Fitting an antibody Fv to a YjdM C-terminal domain protein

The site on this target, a YjdM C-terminal domain-containing protein, poses a problem of mixed chemistry. Acidic and basic side chains lie close together, beside a small hydrophobic patch and loops with exposed backbone, so a binder residue that suits one neighbor may sit badly with the next. All structures and outcomes here are computed predictions, unverified by experiment.

Target sequence: MSDDIVRDSNGAALADGDSVTVIKDLKVKGTSETIKRGTLVKGIRLTGKPGEVECNTRQVKGLVLKTEFLKKA

Starting Fv: VH: EVQLVQSGAEVKKPGSSVKVSCKASGGIFNNYAFSWVRQAPGQGLEWMGVIIPQVGSTNYAQKFQGRVTITADESTSTAYMELSSLRSEDTAVYYCARRELGSRAFDSWGQGTLVTVSS VL: NFMLTQPHSVSESPGKTVTISCTRSSGSIGKSQVQWYQQRPGSAPTTVIYENSKRPSGVPDRFSGSIDSSSNSASLTISGLKTEDEADYYCQSYDSSLYSGVFGGGTKLTVL

Folding the sequences together gives this model.
């Protein structure tokens, strides 16, 4: 049975305000920006869906990332 | 300069459906989440659901699960809410509200759309 | 799921201070972020407090928000009351376990 906990790529629980690192280069759809592997992303927000989080980065405001590509810092 | 402009008032019969639009200006559409909130006459605000157009994900309040569909069209910067199987208790003002991704607070509200359900 | 309970109405005189409570029925108020919205008659709501205690640009500093973990509640405090503050006030929060937003029942503020 799946649980309602939002989890990173390693199964670690994620919560509002956590920091994560990106585990591969991620091209941001609709822009020329790429979030490089190893980039630290602070202050994530849960969206109400498992498997995704909201965040802002210096390069891209208003971004949704898939948790399968994230590691809790 | 930030505006959410909703479609006009509607009168519907029980059992029918209504689709309300919410056209956004100001900002980049895909940087926001769009929520729908209704208010029956003399009653409080009731959260219905949300869409995140960037990824197309939706989340609905359990009360409306199975009757509400929230969609978005980036090319027209418009969010939509469709409520099916209308009943008289669905008579309400329906608001769209916008928030930045990464934030919890709505920064803009539409003017509201009165939907009246009567035979 | 949880509920947010507000008093149905409060009243106070101009120049005075009023506090509107918002009590969460289950789960910790401190683990979620509380927003407060003002709705004047015939108008759409507007945000007066977000993330427990922050004010949007243009909201006077006489509006403040706080959290009390011991009573599992949030509070909106309005000092220096003005007649223009007469409105309905709603607290709101999210519950990640429900993946949905929740509004309190609303409080009618009357300024006499």
């Amino acid at each position: 049975m799946s649980d309602d906990i939002v989890r990173d790529s390693n199964g670690a629980a994620l919560a509002d305000g956590d920091s994560v690192t990106v585990i591969k280069d991620l091209k941001v759809k609709g822009t020329s920006e790429t979030i490089k592997r190893g980039t630290l992303v602070k202050g994530i927000r849960l969206t109400g869906k498992p498997g995704e989080v909201e965040c802002n980065t210096r390069q891209v405001k208003g971004l949704v990332l898939k948790t399968e590509f994230l590691k809790k810092a | 300069e930030v505006q959410l402009v909703q479609s006009g008032a509607e009168v519907k019969k029980p059992g029918s459906s209504v689709k309300v639009s919410c056209k956004a200006s100001g900002g980049i559409f895909n940087n926001y989440a769009f929520s729908w909130v209704r208010q029956a006459p003399g009653q409080g605000l009731e959260w219905m659901g949300v869409i995140i157009p960037q990824v197309g994900s939706t989340n609905y309040a359990q009360k409306f699960q199975g009757r509400v569909t929230i969609t978005a069209d980036e090319s027209t910067s418009t969010a939509y809410m469709e409520l099916s199987s209308l009943r008289s208790e669905d008579t309400a003002v329906y608001y769209c509200a916008r928030r930045e991704l990464g934030s919890r607070a709505f920064d803009s509200w539409g003017q509201g759309t009165l939907v009246t359900v009567s035979s | 799921n949880f509920m947010l309970t507000q008093p149905h109405s409060v009243s106070e005189s101009p120049g005075k201070t009023v506090t509107i409570s918002c009590t969460r029925s289950s789960g910790s108020i401190g683990k979620s972020q509380v927003q407060w919205y003002q709705q004047r008659p015939g108008s759409a709501p507007t945000t007066v407090i977000y993330e427990n205690s922050k004010r949007p640009s243009g909201v006077p500093d006489r509006f403040s928000g706080s959290i009390d973990s011991s009573s599992n509640s949030a509070s909106l405090t309005i000092s220096g009351l003005k007649t223009e503050d007469e409105a309905d006030y709603y607290c709101q929060s999210y519950d990640s376990s429900l993946y949905s937003g929740v509004f309190g029942g609303g409080t009618k503020l009357t300024v006499l």

Binder residues carry H: or L: for the heavy or light chain, and target residues have no prefix. Numbering is sequential along each chain. Each candidate is compared with its parent, the best design up to that point.

At the start, CDR-H2 spans Thr47, Lys49, Glu52 and the stretch from Gly62 to Val64. CDR-H3 forms salt bridges with Asp16, Glu54 and Lys61, while L:Tyr99 rests against Asp4 and Gly48.

The first candidate, H:valine 55 to histidine with H:glycine 102 to lysine, is predicted to lower affinity sharply. In the parent, H:Val55 lies against Val64 and the H:Gly102 backbone hydrogen-bonds to Glu54. The candidate has no reliable pose. Either larger side chain might crowd the interface, but their effects cannot be separated.

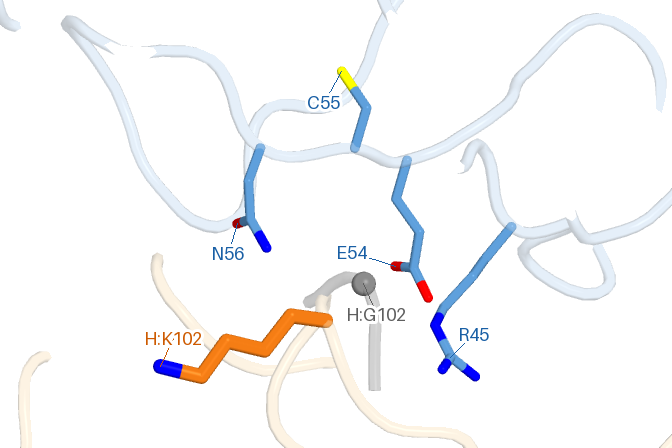
H:glycine 102 to lysine near Arg45, Glu54 and Asn56, with the old side chain gray, the new one orange and target residues blue. Each close-up shows one of several predicted models, with close polar atoms joined by dashes; the discussion ignores those that don't recur across predictions.

With H:threonine 58 to histidine, H:leucine 101 to tyrosine, H:arginine 104 to glutamine and L:glutamine 33 to glutamate, predicted binding goes far down. The parent packs H:Leu101 against Glu54 and Gly62 and pairs H:Arg104 with Asp16. Glutamine cannot keep that salt bridge, though without a dependable complex the cause stays open.

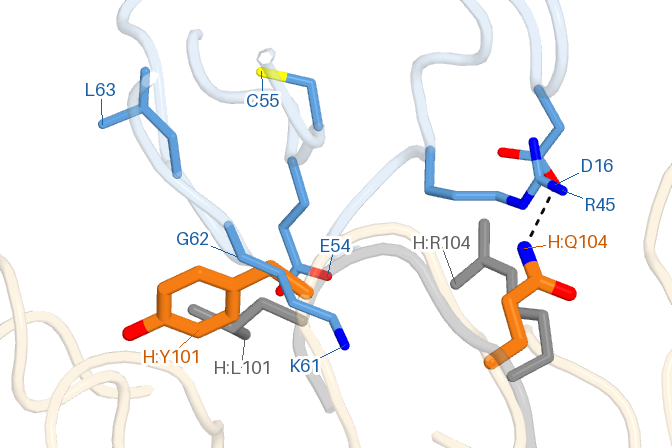
H:leucine 101 to tyrosine and H:arginine 104 to glutamine, with Asp16, Arg45, Glu54 and Gly62.

The H:isoleucine 52 to glutamine candidate is expected to bind far more weakly than the parent. Isoleucine sits against Thr47, and with glutamine the Fv cannot be placed with confidence. A neutral amide probably gives up nonpolar contact without gaining a good partner.

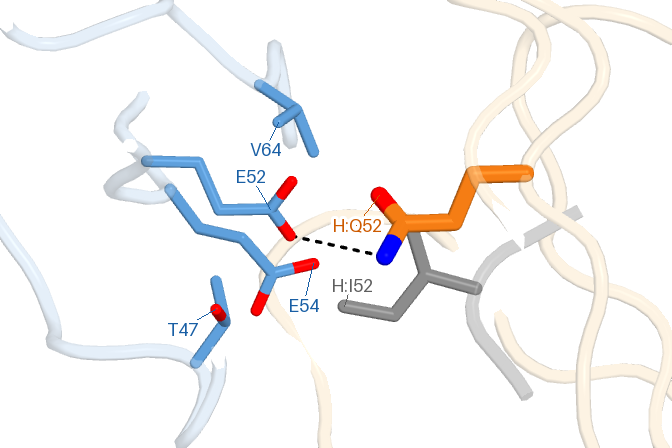
H:isoleucine 52 to glutamine among Thr47, Glu52, Glu54 and Val64.

Combining H:glutamate 100 to tyrosine, H:arginine 104 to aspartate, L:glutamate 51 to glutamine and L:serine 96 to phenylalanine is modelled as roughly affinity-preserving. H:Tyr100 trades the Lys61 salt bridge for packing against Lys61 and Gly62. H:Arg104 pairs with Asp16 but lies near the like-charged Arg45, and aspartate reverses that compromise, pairing with Arg45 while lying near Asp16. L:Phe96 adds packing against Leu46 and Gly48, and L:Gln51 loses a faint contact with Arg45. Gains and losses seem to cancel, and the parent stays.

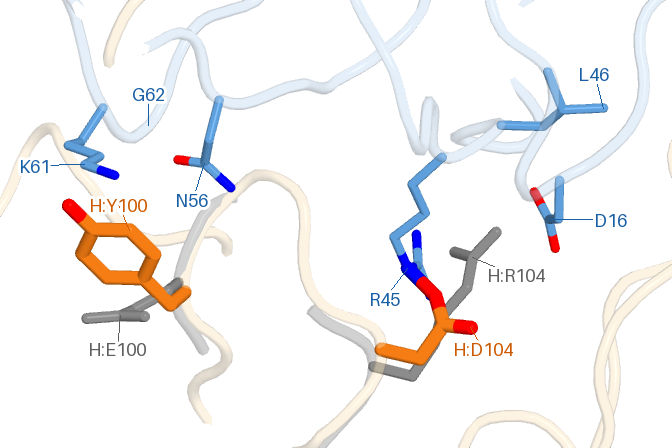
H:arginine 104 to aspartate and H:glutamate 100 to tyrosine, with Asp16, Arg45, Lys61 and Gly62.

On changing H:valine 55 to leucine, computed binding goes down. Valine contacts Val64, whereas leucine leaves the pose uncertain. Both are hydrophobic, so this spot appears sensitive to shape, perhaps favoring a short, beta-branched side chain.

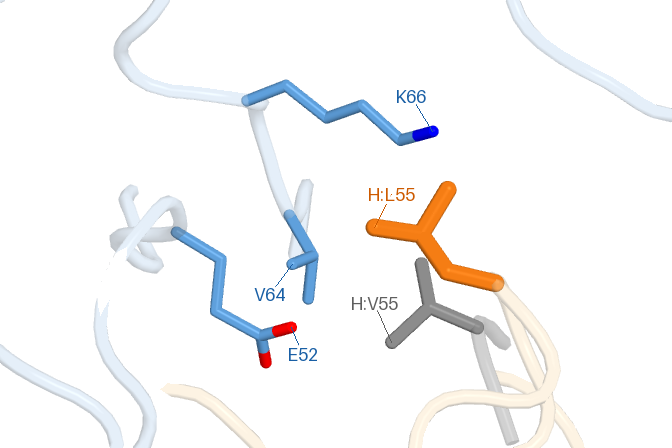
H:valine 55 to leucine beside Glu52, Val64 and Lys66.

A candidate with H:asparagine 31 to serine and H:glycine 102 to proline is expected to bind more strongly than the parent. H:Ser31 only grazes Lys61 and Gly62, as asparagine does. Proline, lacking an amide hydrogen, gives up the backbone bond to Glu54 but lays its ring against Arg45, Glu54, Cys55 and Asn56, and may also stiffen CDR-H3. The visible change is at the proline, although neither substitution is tested alone. Both pass into the new parent.

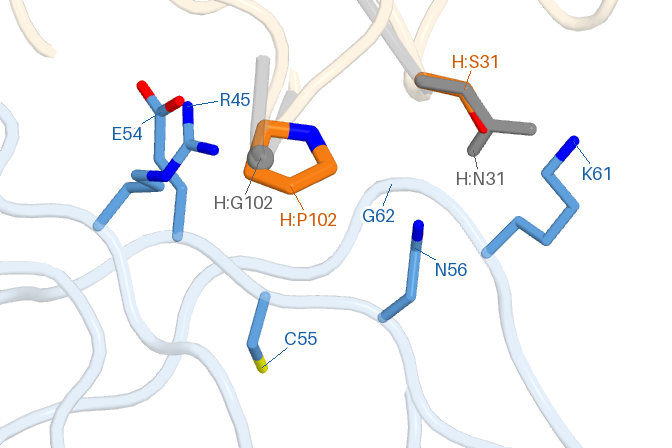
H:glycine 102 to proline and H:asparagine 31 to serine, with Arg45, Glu54, Cys55, Asn56 and Lys61.

The set of H:serine 31 to proline, H:serine 57 to tyrosine, H:asparagine 59 to proline and H:glutamate 100 to leucine is predicted to be strongly affinity-lowering. No trustworthy pose emerges. Tyrosine replaces the small hydroxyl side chain that bonds to Glu52, and the prolines could distort CDR-H1 and CDR-H2.

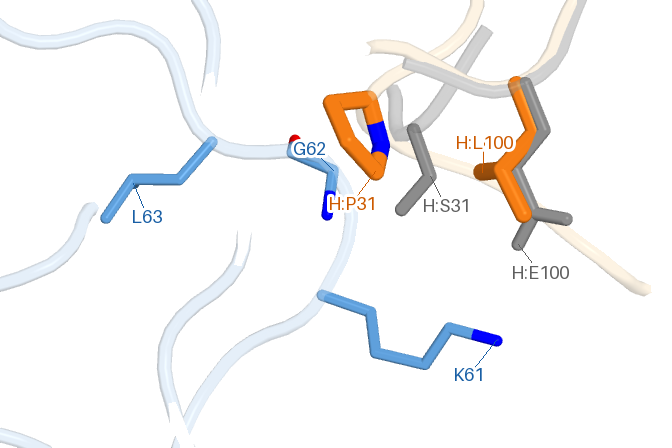
H:serine 31 to proline and H:glutamate 100 to leucine, overlaid on the parent's pose near Lys61, Gly62 and Leu63.

With H:glutamate 100 to asparagine, H:proline 102 to threonine, L:glutamine 33 to tyrosine and L:tyrosine 99 to tryptophan, modelled binding falls steeply. The proline packing, a hydrogen bond from L:Gln33 to Arg45 and the L:Tyr99 contact with Gly48 are all at stake, and the new complex is too uncertain to show which matters.

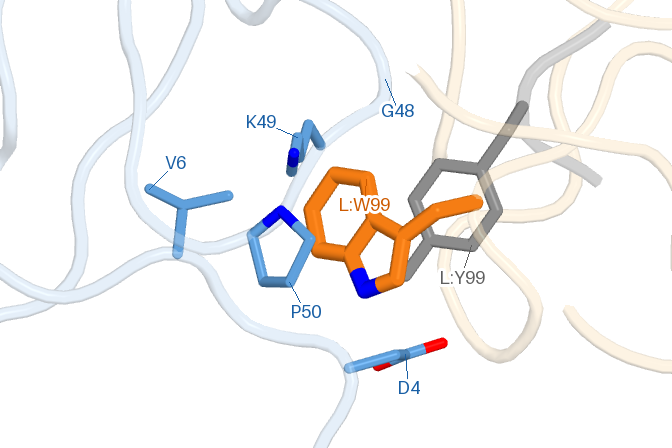
L:tyrosine 99 to tryptophan near Asp4, Gly48, Lys49 and Pro50.

The H:isoleucine 52 to arginine candidate is expected to bind far more strongly than the parent. Isoleucine here only skims Glu52, Glu54 and Val64, while arginine forms salt bridges with Glu52 and Glu54. Its broad, positive guanidinium suits this acidic pair, apparently outweighing repulsion from nearby Lys49 and supplying the charge that glutamine lacks. This becomes the parent.

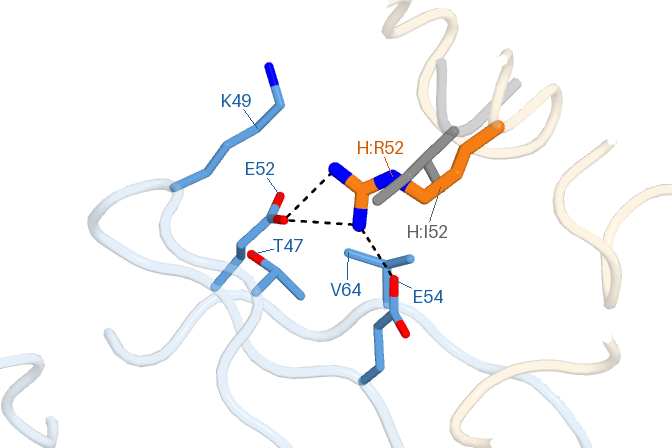
H:isoleucine 52 to arginine among Thr47, Lys49, Glu52 and Glu54.

Together, H:arginine 52 to lysine, H:glutamine 54 to isoleucine, H:proline 102 to tryptophan and L:glutamine 33 to tryptophan are computed to lower affinity greatly. The Fv finds no settled placement. Isoleucine cannot reproduce the H:Gln54 hydrogen bonds to the backbone of Gly62 and Val64, and the tryptophans add considerable bulk. Whether lysine alone could replace arginine remains unknown.

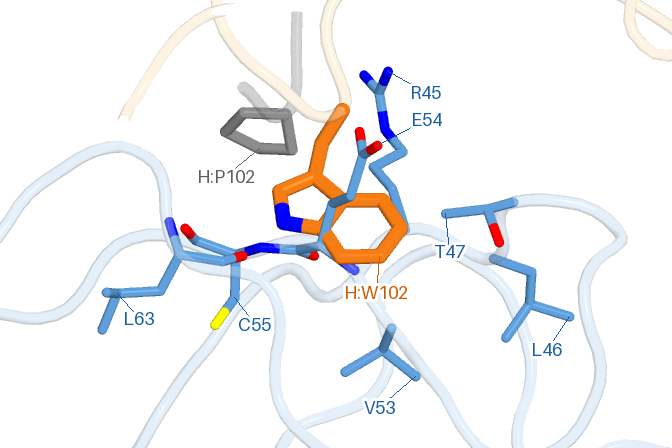
H:proline 102 to tryptophan, overlaid on the parent's pose near Arg45, Glu54 and Cys55.

After H:isoleucine 28 to threonine, H:arginine 52 to leucine, H:proline 102 to threonine and L:serine 53 to asparagine, predicted binding drops a long way. The pose moves, and H:Leu52 merely brushes the glutamates. H:Thr102 hydrogen-bonds to Glu54 and Asn56, which seemingly cannot make up for the lost salt bridges. The other two positions have no stable target contact before or after.

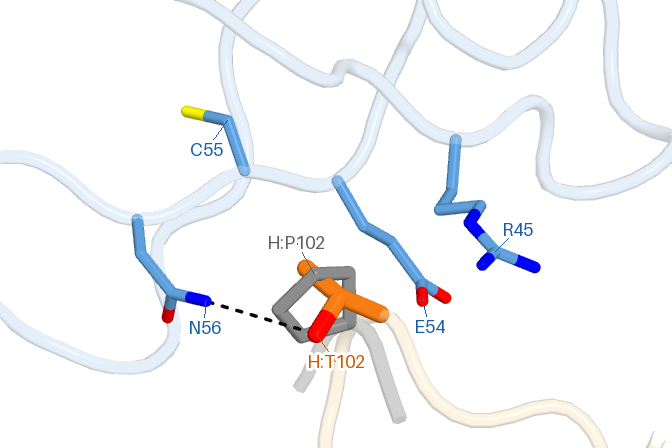
H:proline 102 to threonine with Arg45, Glu54, Cys55 and Asn56.

A candidate carrying just H:arginine 52 to leucine and H:proline 102 to threonine is expected to bind much more weakly than the parent. It removes the salt bridges to the acidic pair along with the proline ring, and its pose is unresolved. These two substitutions therefore suffice for a large loss, though their shares are unknown.

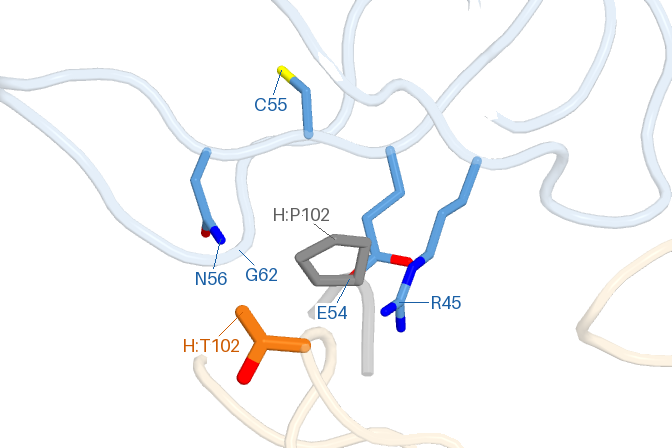
H:proline 102 to threonine near Arg45, Glu54, Asn56 and Gly62.

The substitution H:glutamate 100 to leucine is predicted to leave affinity about the same. In this parent, glutamate has only a glancing contact with Lys61, and leucine has an equally light one with Gly62. The charge seems dispensable here, and the parent is kept.

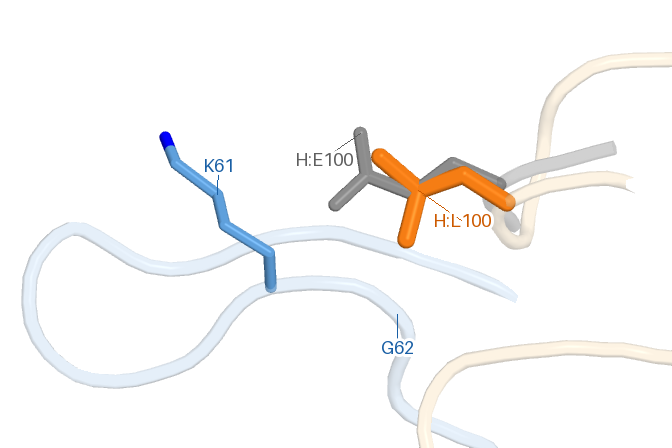
H:glutamate 100 to leucine beside Lys61 and Gly62.

With H:threonine 58 to leucine, H:arginine 104 to aspartate, L:serine 97 to leucine and L:tyrosine 99 to arginine, computed binding goes down sharply. The parent uses H:Arg104 to hold Asp16 and the Leu46 backbone, and L:Tyr99 to cover Thr47. The candidate gives no credible complex. Since H:Asp104 is tolerated in an earlier combination, the charge reversal cannot simply be blamed.

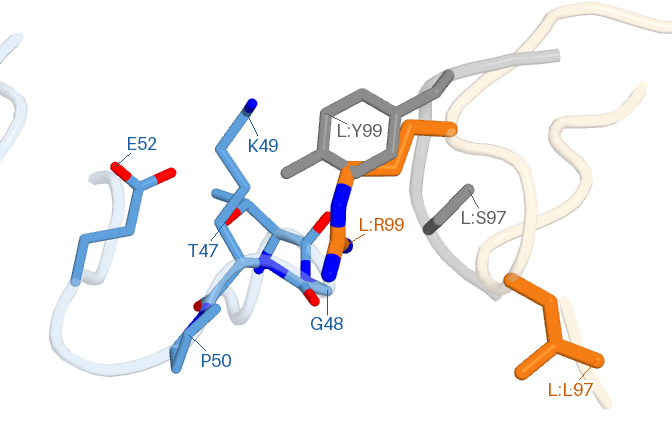
L:tyrosine 99 to arginine and L:serine 97 to leucine, overlaid on the parent's pose near Thr47, Gly48 and Lys49.

The candidate with H:serine 31 to tyrosine, H:tyrosine 32 to histidine, H:glutamate 100 to glutamine and L:glutamine 33 to phenylalanine is expected to bind more strongly than the parent. H:Tyr31 gives up serine's hydrogen bond to the Lys61 backbone but spreads across Thr31, Val60, Lys61 and Gly62, while H:Gln100 now bonds to that backbone. H:His32, like the tyrosine before it, makes no lasting contact, and L:Phe33 loses the hydrogen bond to Arg45. Elsewhere, H:Asn30 gains a bond to the Lys29 backbone and H:Arg52 settles against Thr47 and Glu54, though H:Gln54 stops packing against Val64. Broader coverage of the target's loops plausibly explains the gain, and all four substitutions go forward as a group.

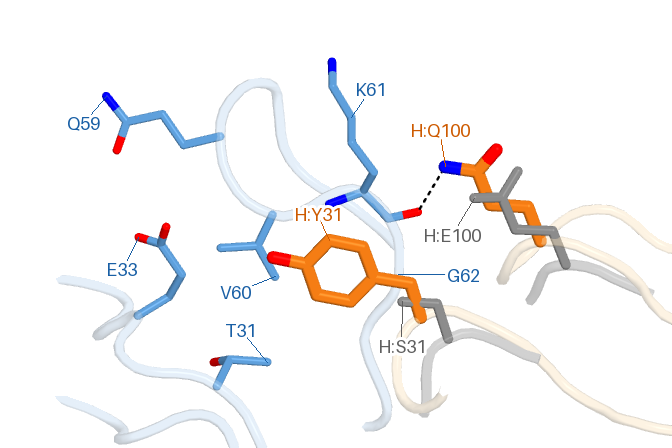
H:serine 31 to tyrosine and H:glutamate 100 to glutamine, with Thr31, Val60, Lys61 and Gly62.

Changing H:asparagine 30 to tryptophan is modelled as affinity-lowering. The indole leans on Lys29 in place of the backbone hydrogen bond. H:Gln54 regains its Val64 packing, but H:Tyr31 loses its packing against Lys61, H:Gln100 its bond to the same residue, and H:Leu101 its packing against Leu63. The larger ring appears to unsettle neighboring contacts.

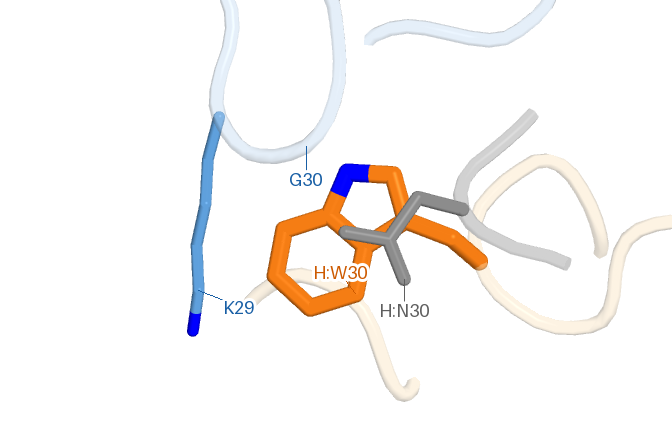
H:asparagine 30 to tryptophan beside Lys29 and Gly30.

With H:asparagine 30 to isoleucine, H:arginine 104 to lysine, L:phenylalanine 33 to tyrosine and L:tyrosine 99 to asparagine, predicted binding falls far. H:Ile30 loses the Lys29 bond, and H:Lys104, despite its charge, keeps neither the Asp16 salt bridge nor the Leu46 backbone bond. L:Asn99 hardly reaches Thr47, where tyrosine covers Leu46 through Gly48. L:Tyr33 does pack against Arg45, but the Fv moves and CDR-H2 loses contacts too, suggesting widely shared damage.

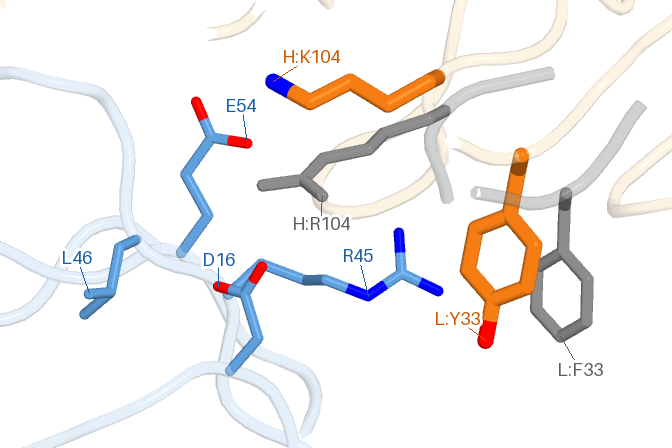
H:arginine 104 to lysine and L:phenylalanine 33 to tyrosine, with Asp16, Arg45, Leu46 and Glu54.

A candidate with H:asparagine 59 to isoleucine, H:leucine 101 to phenylalanine, H:arginine 104 to tyrosine and L:tyrosine 99 to phenylalanine is expected to bind far more weakly than the parent. It replaces the side chains that bond to the Thr47 and Leu46 backbone and to Asp16, and adds bulk where H:Leu101 meets Glu54, Gly62 and Leu63. Lost polar contacts or crowding could be responsible, but there is no reliable pose to decide between them.

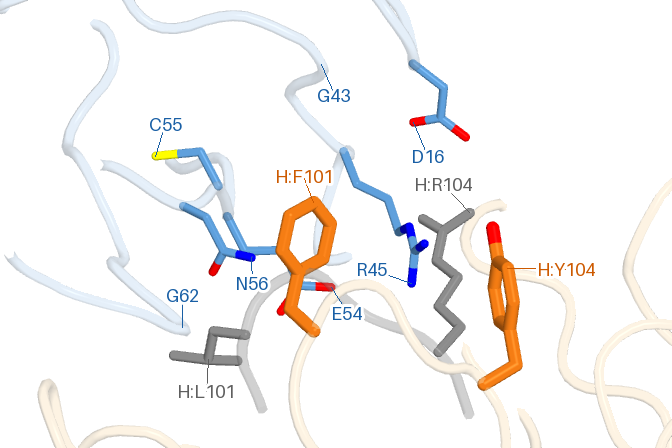
H:leucine 101 to phenylalanine and H:arginine 104 to tyrosine, with Asp16, Arg45, Glu54 and Gly62.

The best design overall carries H:Tyr31, H:His32, H:Arg52, H:Gln100, H:Pro102 and L:Phe33. Its interface is confidently modelled, and it is predicted to bind far better than the starting Fv.

Final Fv: VH: EVQLVQSGAEVKKPGSSVKVSCKASGGIFNYHAFSWVRQAPGQGLEWMGVIRPQVGSTNYAQKFQGRVTITADESTSTAYMELSSLRSEDTAVYYCARRQLPSRAFDSWGQGTLVTVSS VL: NFMLTQPHSVSESPGKTVTISCTRSSGSIGKSFVQWYQQRPGSAPTTVIYENSKRPSGVPDRFSGSIDSSSNSASLTISGLKTEDEADYYCQSYDSSLYSGVFGGGTKLTVL

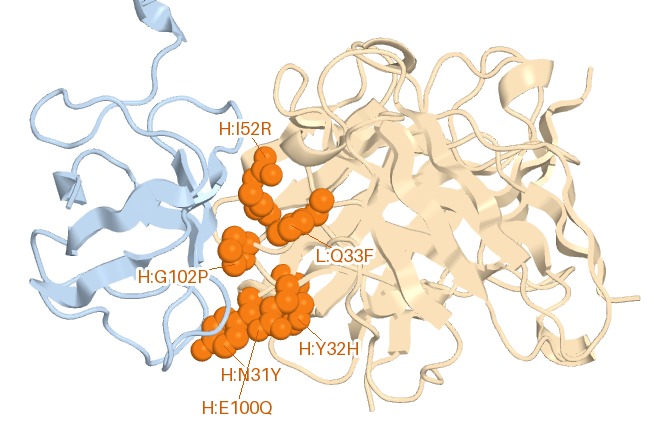
The whole final complex, with the target pale blue, the binder pale orange and side chains that differ from the start as orange spheres.

The predictions most clearly favor arginine at H:52, facing Glu52 and Glu54 alongside H:Ser57 and H:Arg99. Around this charged center they favor compact packing, with H:Val55 on Val64, H:Leu101 by Gly62 and Leu63, and H:Pro102 against Arg45 and Glu54 through Asn56. Aromatic rings at H:Tyr31 and L:Tyr99 cover the flanking loops, the amides of H:Asn30, H:Gln54, H:Asn59 and H:Gln100 meet exposed backbone, and H:Arg104 links Asp16 with the Leu46 backbone. Many of these preferences rest on contacts and grouped substitutions, and H:100 tolerates quite different side chains.

The single substitutions argue against glutamine at H:52, leucine at H:55 and tryptophan at H:30. More tentatively, the predictions disfavor bulky replacements at H:101 and H:102, and changes that strip several established polar contacts at once.